Supplementary Note: Substitutions in a minibinder against a drug:proton antiporter from Pseudomonadota

The surface covered by the binder is a mostly nonpolar patch of the target, built from one face of a helix, a neighbouring proline- and glycine-containing loop, and short strand segments beside them. Positively charged arginines lie along the helical edge. The target is a drug:proton antiporter from Pseudomonadota, and the sequence used may represent a single domain of it. The binder is a 69-residue minibinder. Effects on binding were estimated from modelled structures, and none has been tested by experiment.

Target sequence: MMKIATPHGAIASVRRGVPKASREDSIMEWHCCEFEHLSAVDLYAILRARNAVLVVEGAHTHLDIDGKDAGALHVYASVRDSDTTEVAAYARILPGDDVDPDVVIDKVLTSESCRDDDTLERLIGRALTAAQAAWPDTAVRTHVPAPRQAFYKRFGFRKAYGPYLEQGAPFVGLVRPADRADGALRHLLSRAVSLSRNDDTRADGRAHTRLPADTGENR

Starting design: MKVIVSYNPKDNLWHLEFFLRGDQIAEVFIYRNLLGELKYLVVYDGENSDTFSKEEDAVAKVEEVIAAN

Predicted structure:
Amino acid sequence: MMKIATPHGAIASVRRGVPKASREDSIMEWHCCEFEHLSAVDLYAILRARNAVLVVEGAHTHLDIDGKDAGALHVYASVRDSDTTEVAAYARILPGDDVDPDVVIDKVLTSESCRDDDTLERLIGRALTAAQAAWPDTAVRTHVPAPRQAFYKRFGFRKAYGPYLEQGAPFVGLVRPADRADGALRHLLSRAVSLSRNDDTRADGRAHTRLPADTGENR
Amino acid sequence: MKVIVSYNPKDNLWHLEFFLRGDQIAEVFIYRNLLGELKYLVVYDGENSDTFSKEEDAVAKVEEVIAAN
């Protein structure tokens, strides 16, 4: 007779087929992938987690698979439990465009078992690292439930828009300004070293543009 | 103490921000949820929040937060 634990640690007896998970038996791996480099297994696990958390748990009918995934970076934590892969945390990172140059982090989720620990903090930190590596001189935007503002402020996000209602609850738009001062200093030091060595190698940043809206105003 | 009140007419959403010595210590959102129910979301002391259906309960919570600060 094989036994499985329920999602909240309760023990139930069930017939074979599902090994018991424990902290020592589960491996959490962090990934950052472009869409074309996601395995079919990982893509399925990501979309399953988004459906379960953002559509079903969120009790909000919407088109979650919205056509933007192919152009995005996907930051996630996977857990392999025997022959299955589950996503414990996920964030989507969208590049800007000509109209809206800022990077967007959206589709942020954690599995229910990872909400009483530091998983969300680790996720946002990794998503920001990925965004900054890919678009180093670009502001980052996200939209969050109003009670989450203090959490995101610890990462340098500030209120930029709202409050407004989303899915029947108050939300705010947040922006993390581009780190232009540090970027300028890094470029200055790199350029000075290059000039002294006759090797002009540097990382070029993308154009930094101001957000089109500050806060809660009609246009 | 200073209170900033704003209103989003598109969503019929009231927002009250409570400041003590320049620091925001609480905020209240007054809105109707997807079921049309009137709600008072009180956010305080970082990520703490409570949602009430009655104004007097939300007022009591805000007074508790003010007294604790």

In the starting model, binder strands 1 to 5 and their loops faced the patch. The side chains of binder Asn8 and Asp11 hydrogen-bonded to the backbone of target Pro163 and Leu165, respectively. Binder Leu13, His15, Phe29 and Tyr31 covered the segment from target Pro163 to Pro170, and binder Leu34 lay against target Gln167 and Gly168. Binder Leu41, Val43 and Ser49 met target Pro147. Binder Glu27 hydrogen-bonded to target Gln149, while binder Glu47 formed salt bridges with target Arg148 and Arg154 and touched target Phe151. This was the first working design.

Mutant 1. Once E47R was made in the loop after strand 4, the binder was predicted to grip the target far more loosely than the working design did. Glu47 had paired with target Arg148 and Arg154; with Arg47 the model gave no reliable placement of the binder. The likely reason is charge, since a positive side chain replaced a negative one beside two arginines. The working design was unchanged.

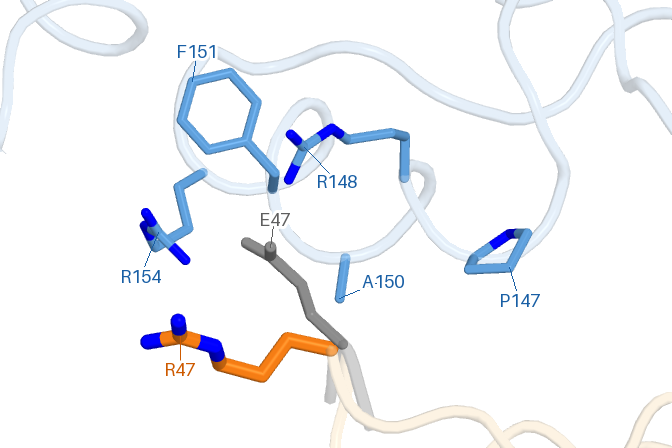
E47R laid onto the earlier design's pose, with the old side chain in gray, the new one in orange, and target residues including Arg148, Phe151 and Arg154 in blue. The close-ups each come from a single predicted structure, whose polar contacts are dashed; only those that persist from model to model count as bonds in the text.

Mutant 2. The variant carrying K2R in strand 1 with D50E and T51V in strand 5 was predicted to outperform the working design. None of the three positions had a steady target contact before or after the change, so the contacts do not explain the gain, and the substitutions cannot be ranked against one another. All three were carried forward in the new working design.

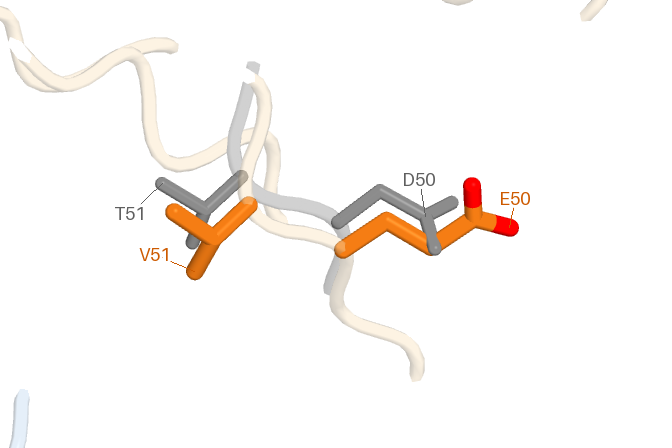
D50E and T51V in strand 5, with no target residue close enough to be drawn.

Mutant 3. The combination of L41M in strand 4 with G46V and E47F in the following loop probably impaired binding, according to the model. Met41 kept the contacts of Leu41 with target Pro147 and Pro170, and Val46 gained contact with target Ala150, Phe151 and Arg154. Phe47 still touched target Phe151 but lost the salt bridges of Glu47, and the binder shifted on the surface. The lost charge pairing may have outweighed the added nonpolar contact, although the three effects were not separated. The previous working design was retained.

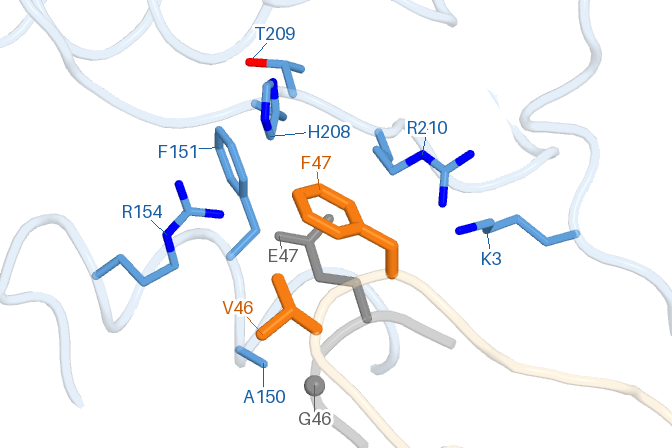
E47F and G46V, with the old binder laid onto the new pose and target residues including Ala150, Phe151 and Arg154 drawn.

Mutant 4. After V3I and Y7K in strand 1 and D45G in the loop following strand 4, the binder was predicted to show a loss in affinity relative to the working design. None of these residues contacted the target steadily in either model. The interface therefore offers no explanation, and the loss cannot be assigned to one substitution. None was kept.

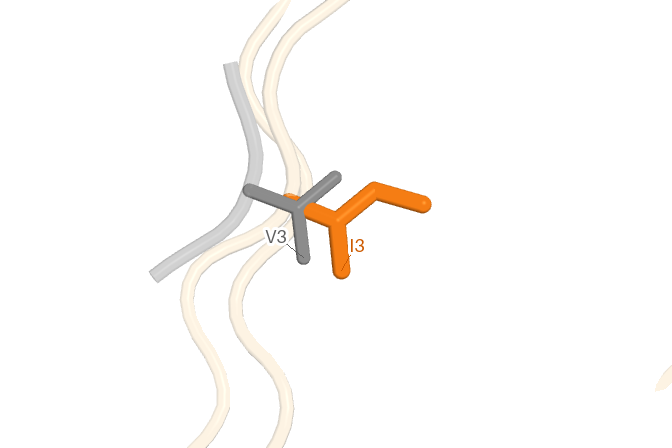
V3I in strand 1, with no target residue close enough to be drawn.

Mutant 5. The set N33L at the end of strand 3, L41Y in strand 4 and E47M in the loop was informative because it was predicted to impair binding severely. In the working design, Asn33 made slight contact with target Gly168, Leu41 covered target Pro147 and Pro170, and Glu47 paired with both arginines. No dependable pose was obtained for the variant. Uncharged Met47 could not replace the salt bridges, which may have contributed, but Tyr41 and Leu33 were changed as well. The working design stood.

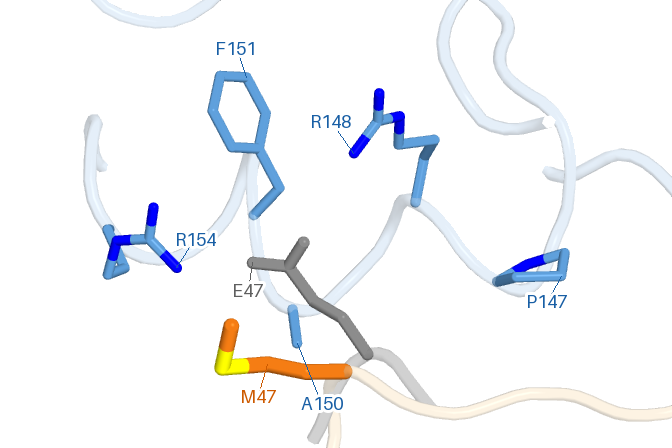
E47M laid onto the earlier design's pose, with target residues including Arg148, Phe151 and Arg154 drawn.

Mutant 6. Once E55L was introduced in helix 1, the binder was expected to grip the target more tightly than the working design did. Position 55 had no steady target contact with either side chain, so any benefit was presumably indirect, and the contacts do not reveal its source. E55L joined the working design.

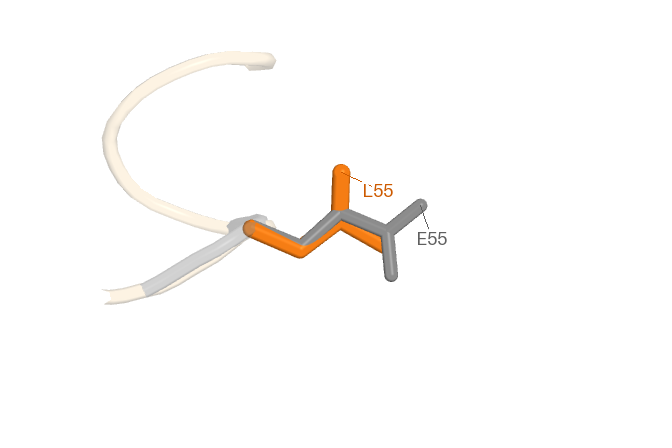
E55L in helix 1, with the old binder laid onto the new pose and no target residue close enough to be drawn.

Mutant 7. The E47R variant, now built in the updated working design, was predicted to underperform it by a wide margin. This time the model did place the new side chain: Arg47 sat near target Arg154, where Glu47 had formed a salt bridge. Repulsion between like charges is the probable cause. Glu47 was retained.

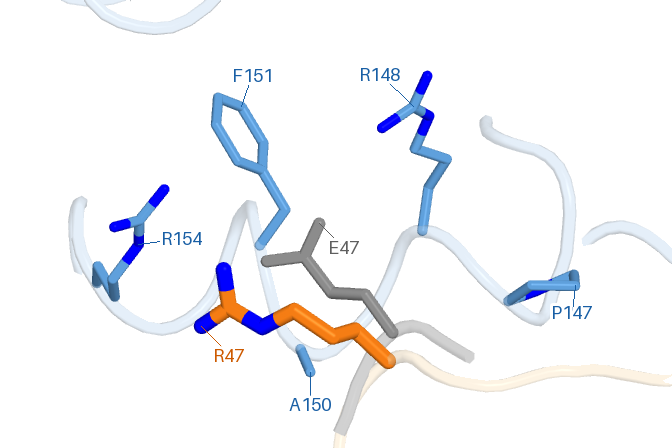
E47R in the updated design, with target residues including Arg148, Phe151 and Arg154 drawn.

Mutant 8. N33Y and L34N, at the turn after strand 3, together with E64I in helix 1, probably impaired binding strongly, by the model's estimate. Tyr33 gained contact with target Gly168, but Asn34 lost the contacts that Leu34 had made with target Gln167 and Gly168. Ile64 remained away from the target, and unchanged Glu47 gained a hydrogen bond to the backbone of target Phe151. Loss of the nonpolar side chain at position 34 is a plausible contributor, though not an isolated one. The working design was not altered.

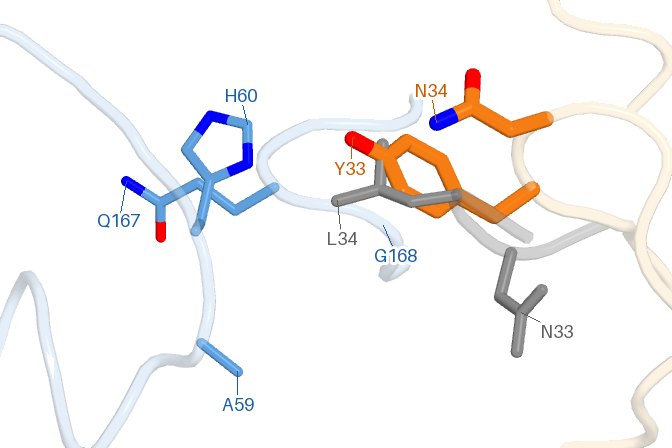
N33Y and L34N, with target residues including Gln167 and Gly168 drawn.

Mutant 9. After L13F in strand 2, E47I in the loop and K61P in helix 1, the binder was predicted to show a large loss in affinity relative to the working design. Phe13 still touched target Pro163, Tyr164 and Leu165, as Leu13 had. Ile47, by contrast, lost the salt bridges and only grazed target Pro147 and Ala150. The missing charge at position 47 probably mattered, but proline is also poorly suited to the interior of a helix, and the contributions remain mixed. All three substitutions were dropped.

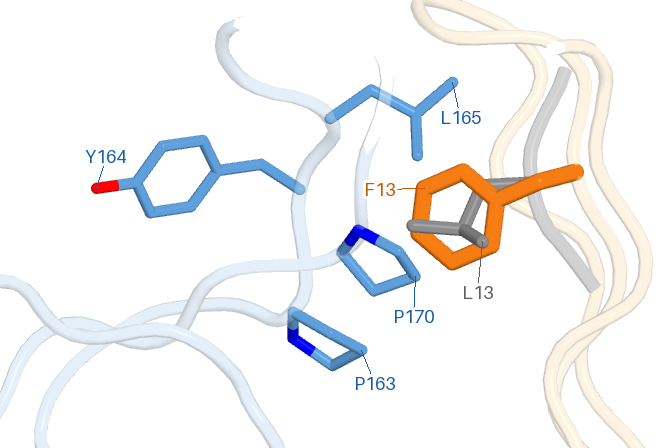
L13F in strand 2, with target Pro163, Tyr164, Leu165 and Pro170 drawn.

Mutant 10. L34Y, a single substitution in the loop after strand 3, was instructive because it was predicted to impair binding. Tyr34 kept contact with target Gly168 but lost the contact of Leu34 with target Gln167. The larger, partly polar ring may have suited this spot less well than the compact leucine. Leu34 stayed in the working design.

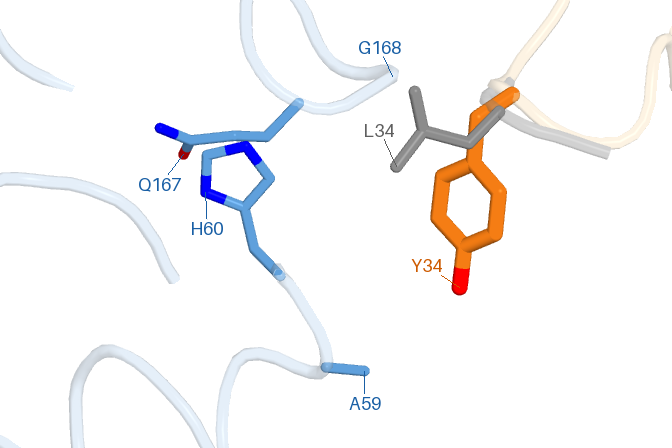
L34Y, with target residues including His60, Gln167 and Gly168 drawn.

Mutant 11. Once E27L and F29Y in strand 3 and N48S in strand 5 were made, the binder was predicted to grip the target far more loosely than the working design did. Glu27 had made slight contact with target Gln149, and Phe29 had covered target Ala146, Pro163 and Pro170; Asn48 had no steady contact. The variant had no trustworthy pose. The hydroxyl group of Tyr29 may have been unwelcome in nonpolar surroundings, but the combination does not prove it. The working design was kept.

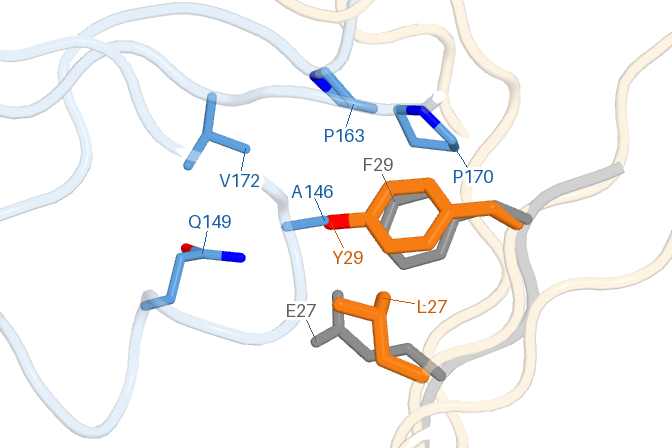
F29Y and E27L laid onto the earlier design's pose, with target residues including Ala146, Gln149, Pro163 and Pro170 drawn.

Mutant 12. The variant with L13W in strand 2, Y31T in strand 3 and V43F in strand 4 was predicted to underperform the working design by a large margin. The original side chains had covered target Pro163 to Leu165, target Leu165 and Pro170, and target Pro147, respectively. With all three altered, the binder could not be placed reliably. Such large changes in size may have disrupted the fit, with no single one identifiable as the cause. The working design remained in place.

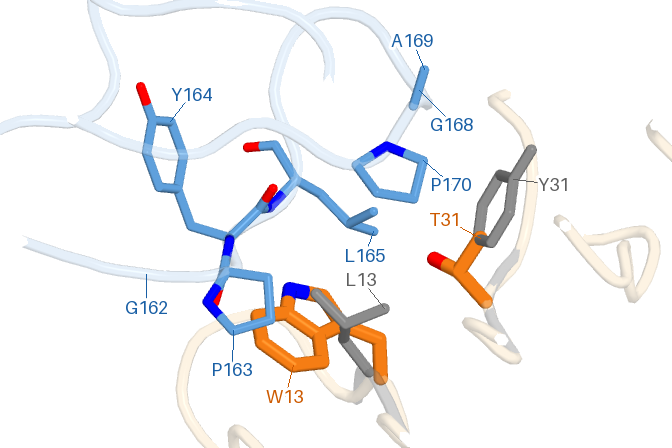
Y31T and L13W laid onto the earlier design's pose, with target residues including Pro163, Tyr164, Leu165 and Pro170 drawn.

Mutant 13. D11E in the loop after strand 1, L13I in strand 2 and Y31L in strand 3 probably impaired binding severely, as modelled. Asp11 had hydrogen-bonded to the backbone of target Leu165, which also met Leu13 and Tyr31. No firm pose emerged for the variant. Although each replacement was chemically modest, all three fell around the same target residue, so small misfits may have added up. None was carried forward.

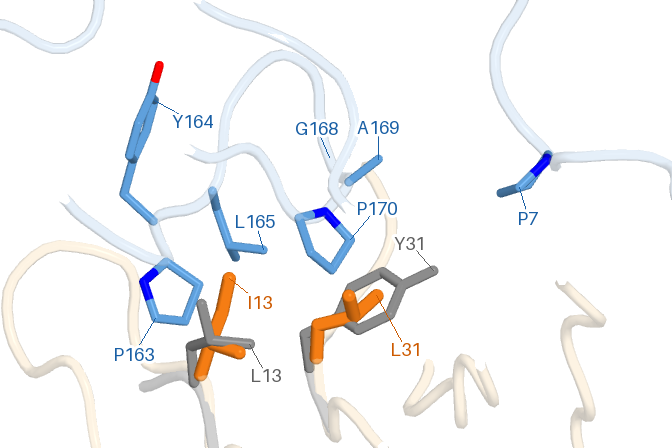
Y31L and L13I laid onto the earlier design's pose, with target residues including Pro163, Leu165 and Pro170 drawn.

Mutant 14. After L13M alone in strand 2, the binder was predicted to show a large loss in affinity relative to the working design. Leu13 had rested against target Pro163, Tyr164 and Leu165; with Met13 the placement became unreliable. Methionine is also nonpolar, so polarity is not the issue, and its longer, more flexible chain may have fitted less well. Leu13 was restored.

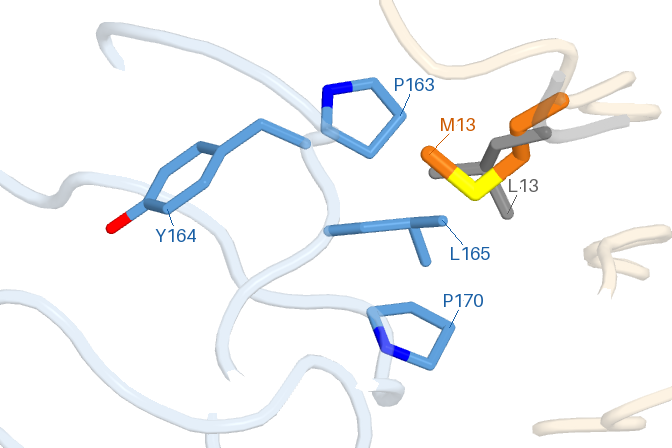
L13M in strand 2, with target Pro163, Tyr164, Leu165 and Pro170 drawn.

Mutant 15. E47Y, made alone in the loop after strand 4, deserved notice because it was predicted to impair binding. Tyr47 lost the salt bridges to target Arg148 and Arg154 as well as the contact with target Phe151, leaving only a slight touch on target Ala150. An uncharged ring probably could not replace the carboxylate beside the arginines. The working design kept Glu47.

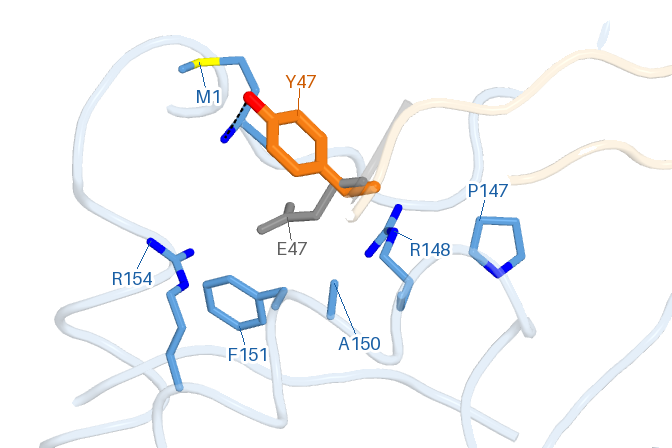
E47Y, with target residues including Arg148, Ala150, Phe151 and Arg154 drawn.

Mutant 16. Once Y31L in strand 3, Y44F in strand 4 and E47V in the loop were combined, the binder was expected to grip the target far more loosely than the working design did. Tyr31 had contacted target Leu165 and Pro170, Glu47 had paired with the arginines, and Tyr44 had made no steady contact. The variant gave no dependable pose. Loss of the negative charge at position 47 is a likely contributor, though Y31L may have added to it. The working design was unaltered.

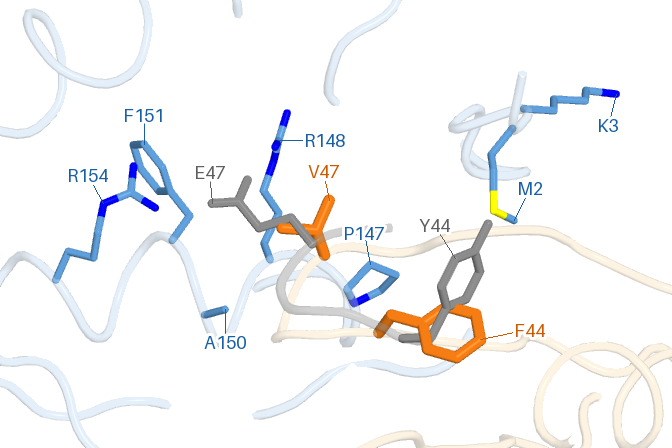
E47V and Y44F laid onto the earlier design's pose, with target residues including Arg148, Phe151 and Arg154 drawn.

Mutant 17. The variant with E27H and F29I in strand 3 and K61R in helix 1 was predicted to underperform the working design by a wide margin. Phe29 had covered target Ala146, Pro163 and Pro170, Glu27 had only a slight contact with target Gln149, and Lys61 had none that was steady. No reliable pose was found. Replacing the aromatic ring with smaller Ile29 may have left the patch less well covered, but the substitutions were not tested separately. All were discarded.

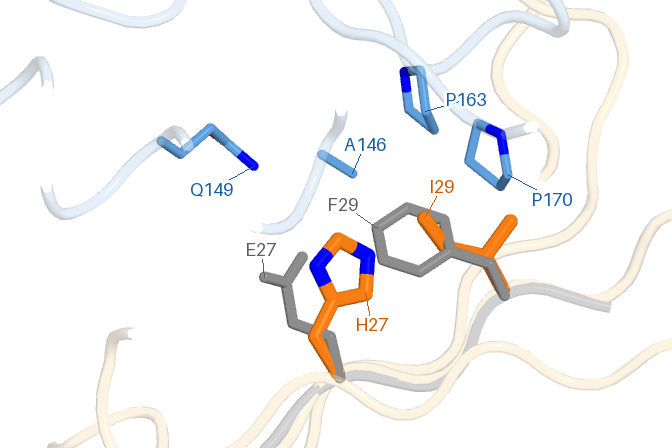
F29I and E27H laid onto the earlier design's pose, with target Ala146, Gln149, Pro163 and Pro170 drawn.

Mutant 18. Q24E and E27Q in strand 3, with L35K in the loop that follows, probably improved binding, according to the model. Gln27 gave up the slight contact of Glu27 with target Gln149, while positions 24 and 35 lacked steady contacts throughout. The contacts therefore do not account for the gain, which belongs to the set as a whole. The three substitutions were adopted.

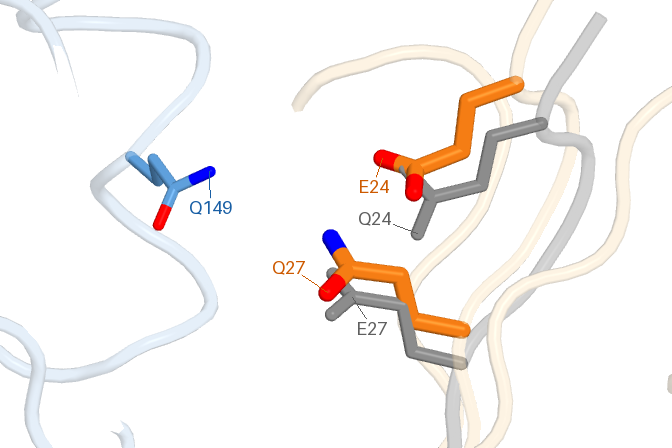
E27Q and Q24E in strand 3, with target Gln149 drawn.

Mutant 18 was the best design overall, and its predicted binding was far better than that of the starting design. It carried K2R, Q24E, E27Q, L35K, D50E, T51V and E55L. The main contacts of the starting interface persisted in a confident model, with Tyr31 also touching target Gly168 and Glu47 pairing with target Arg154.

Final design: MRVIVSYNPKDNLWHLEFFLRGDEIAQVFIYRNLKGELKYLVVYDGENSEVFSKLEDAVAKVEEVIAAN

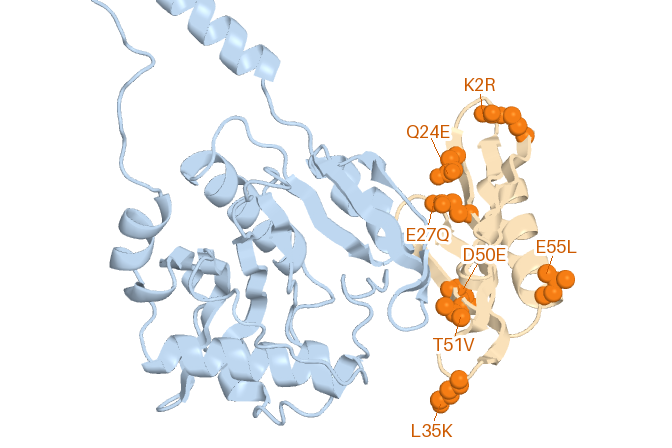
The whole final complex, with the target in pale blue, the binder in pale orange, and the side chains that differ from the start shown as orange spheres.

What this target wants from a binder, as far as the predictions show, is a nonpolar face with a negative charge at one edge. The clearest preference was for glutamate at position 47, near target Arg154 and Arg148. Arginine there was strongly disfavored and tyrosine was disfavored, each when tested alone; the nonpolar replacements also fared poorly, but always in combinations.

Against target Pro163, Tyr164 and Leu165, the predictions favored leucine at position 13. Even methionine alone was costly, and the sets containing phenylalanine, tryptophan or isoleucine did no better. Leucine was also favored at position 34, beside target Gln167 and Gly168: tyrosine alone weakened predicted binding, and asparagine did so within a set.

The evidence is less direct for Phe29 and Tyr31, which cover the target prolines, and for Asp11, Leu41 and Val43. Every set that changed them was predicted to bind less well, but none was changed alone. Keeping their aromatic, acidic or compact nonpolar character is the cautious choice. Asn8, His15 and Ser49 kept their contacts throughout the working designs but were never varied.

All the predicted gains came from positions with little or no target contact. Position 27 tolerated glutamine within a favorable set, so its contact with target Gln149 appears dispensable. Distance from the target did not make a change safe, however, as the set V3I, Y7K and D45G showed. The predictions thus favor preserving the contact face, avoiding positive charge near the arginines, and exploring the surrounding positions one at a time.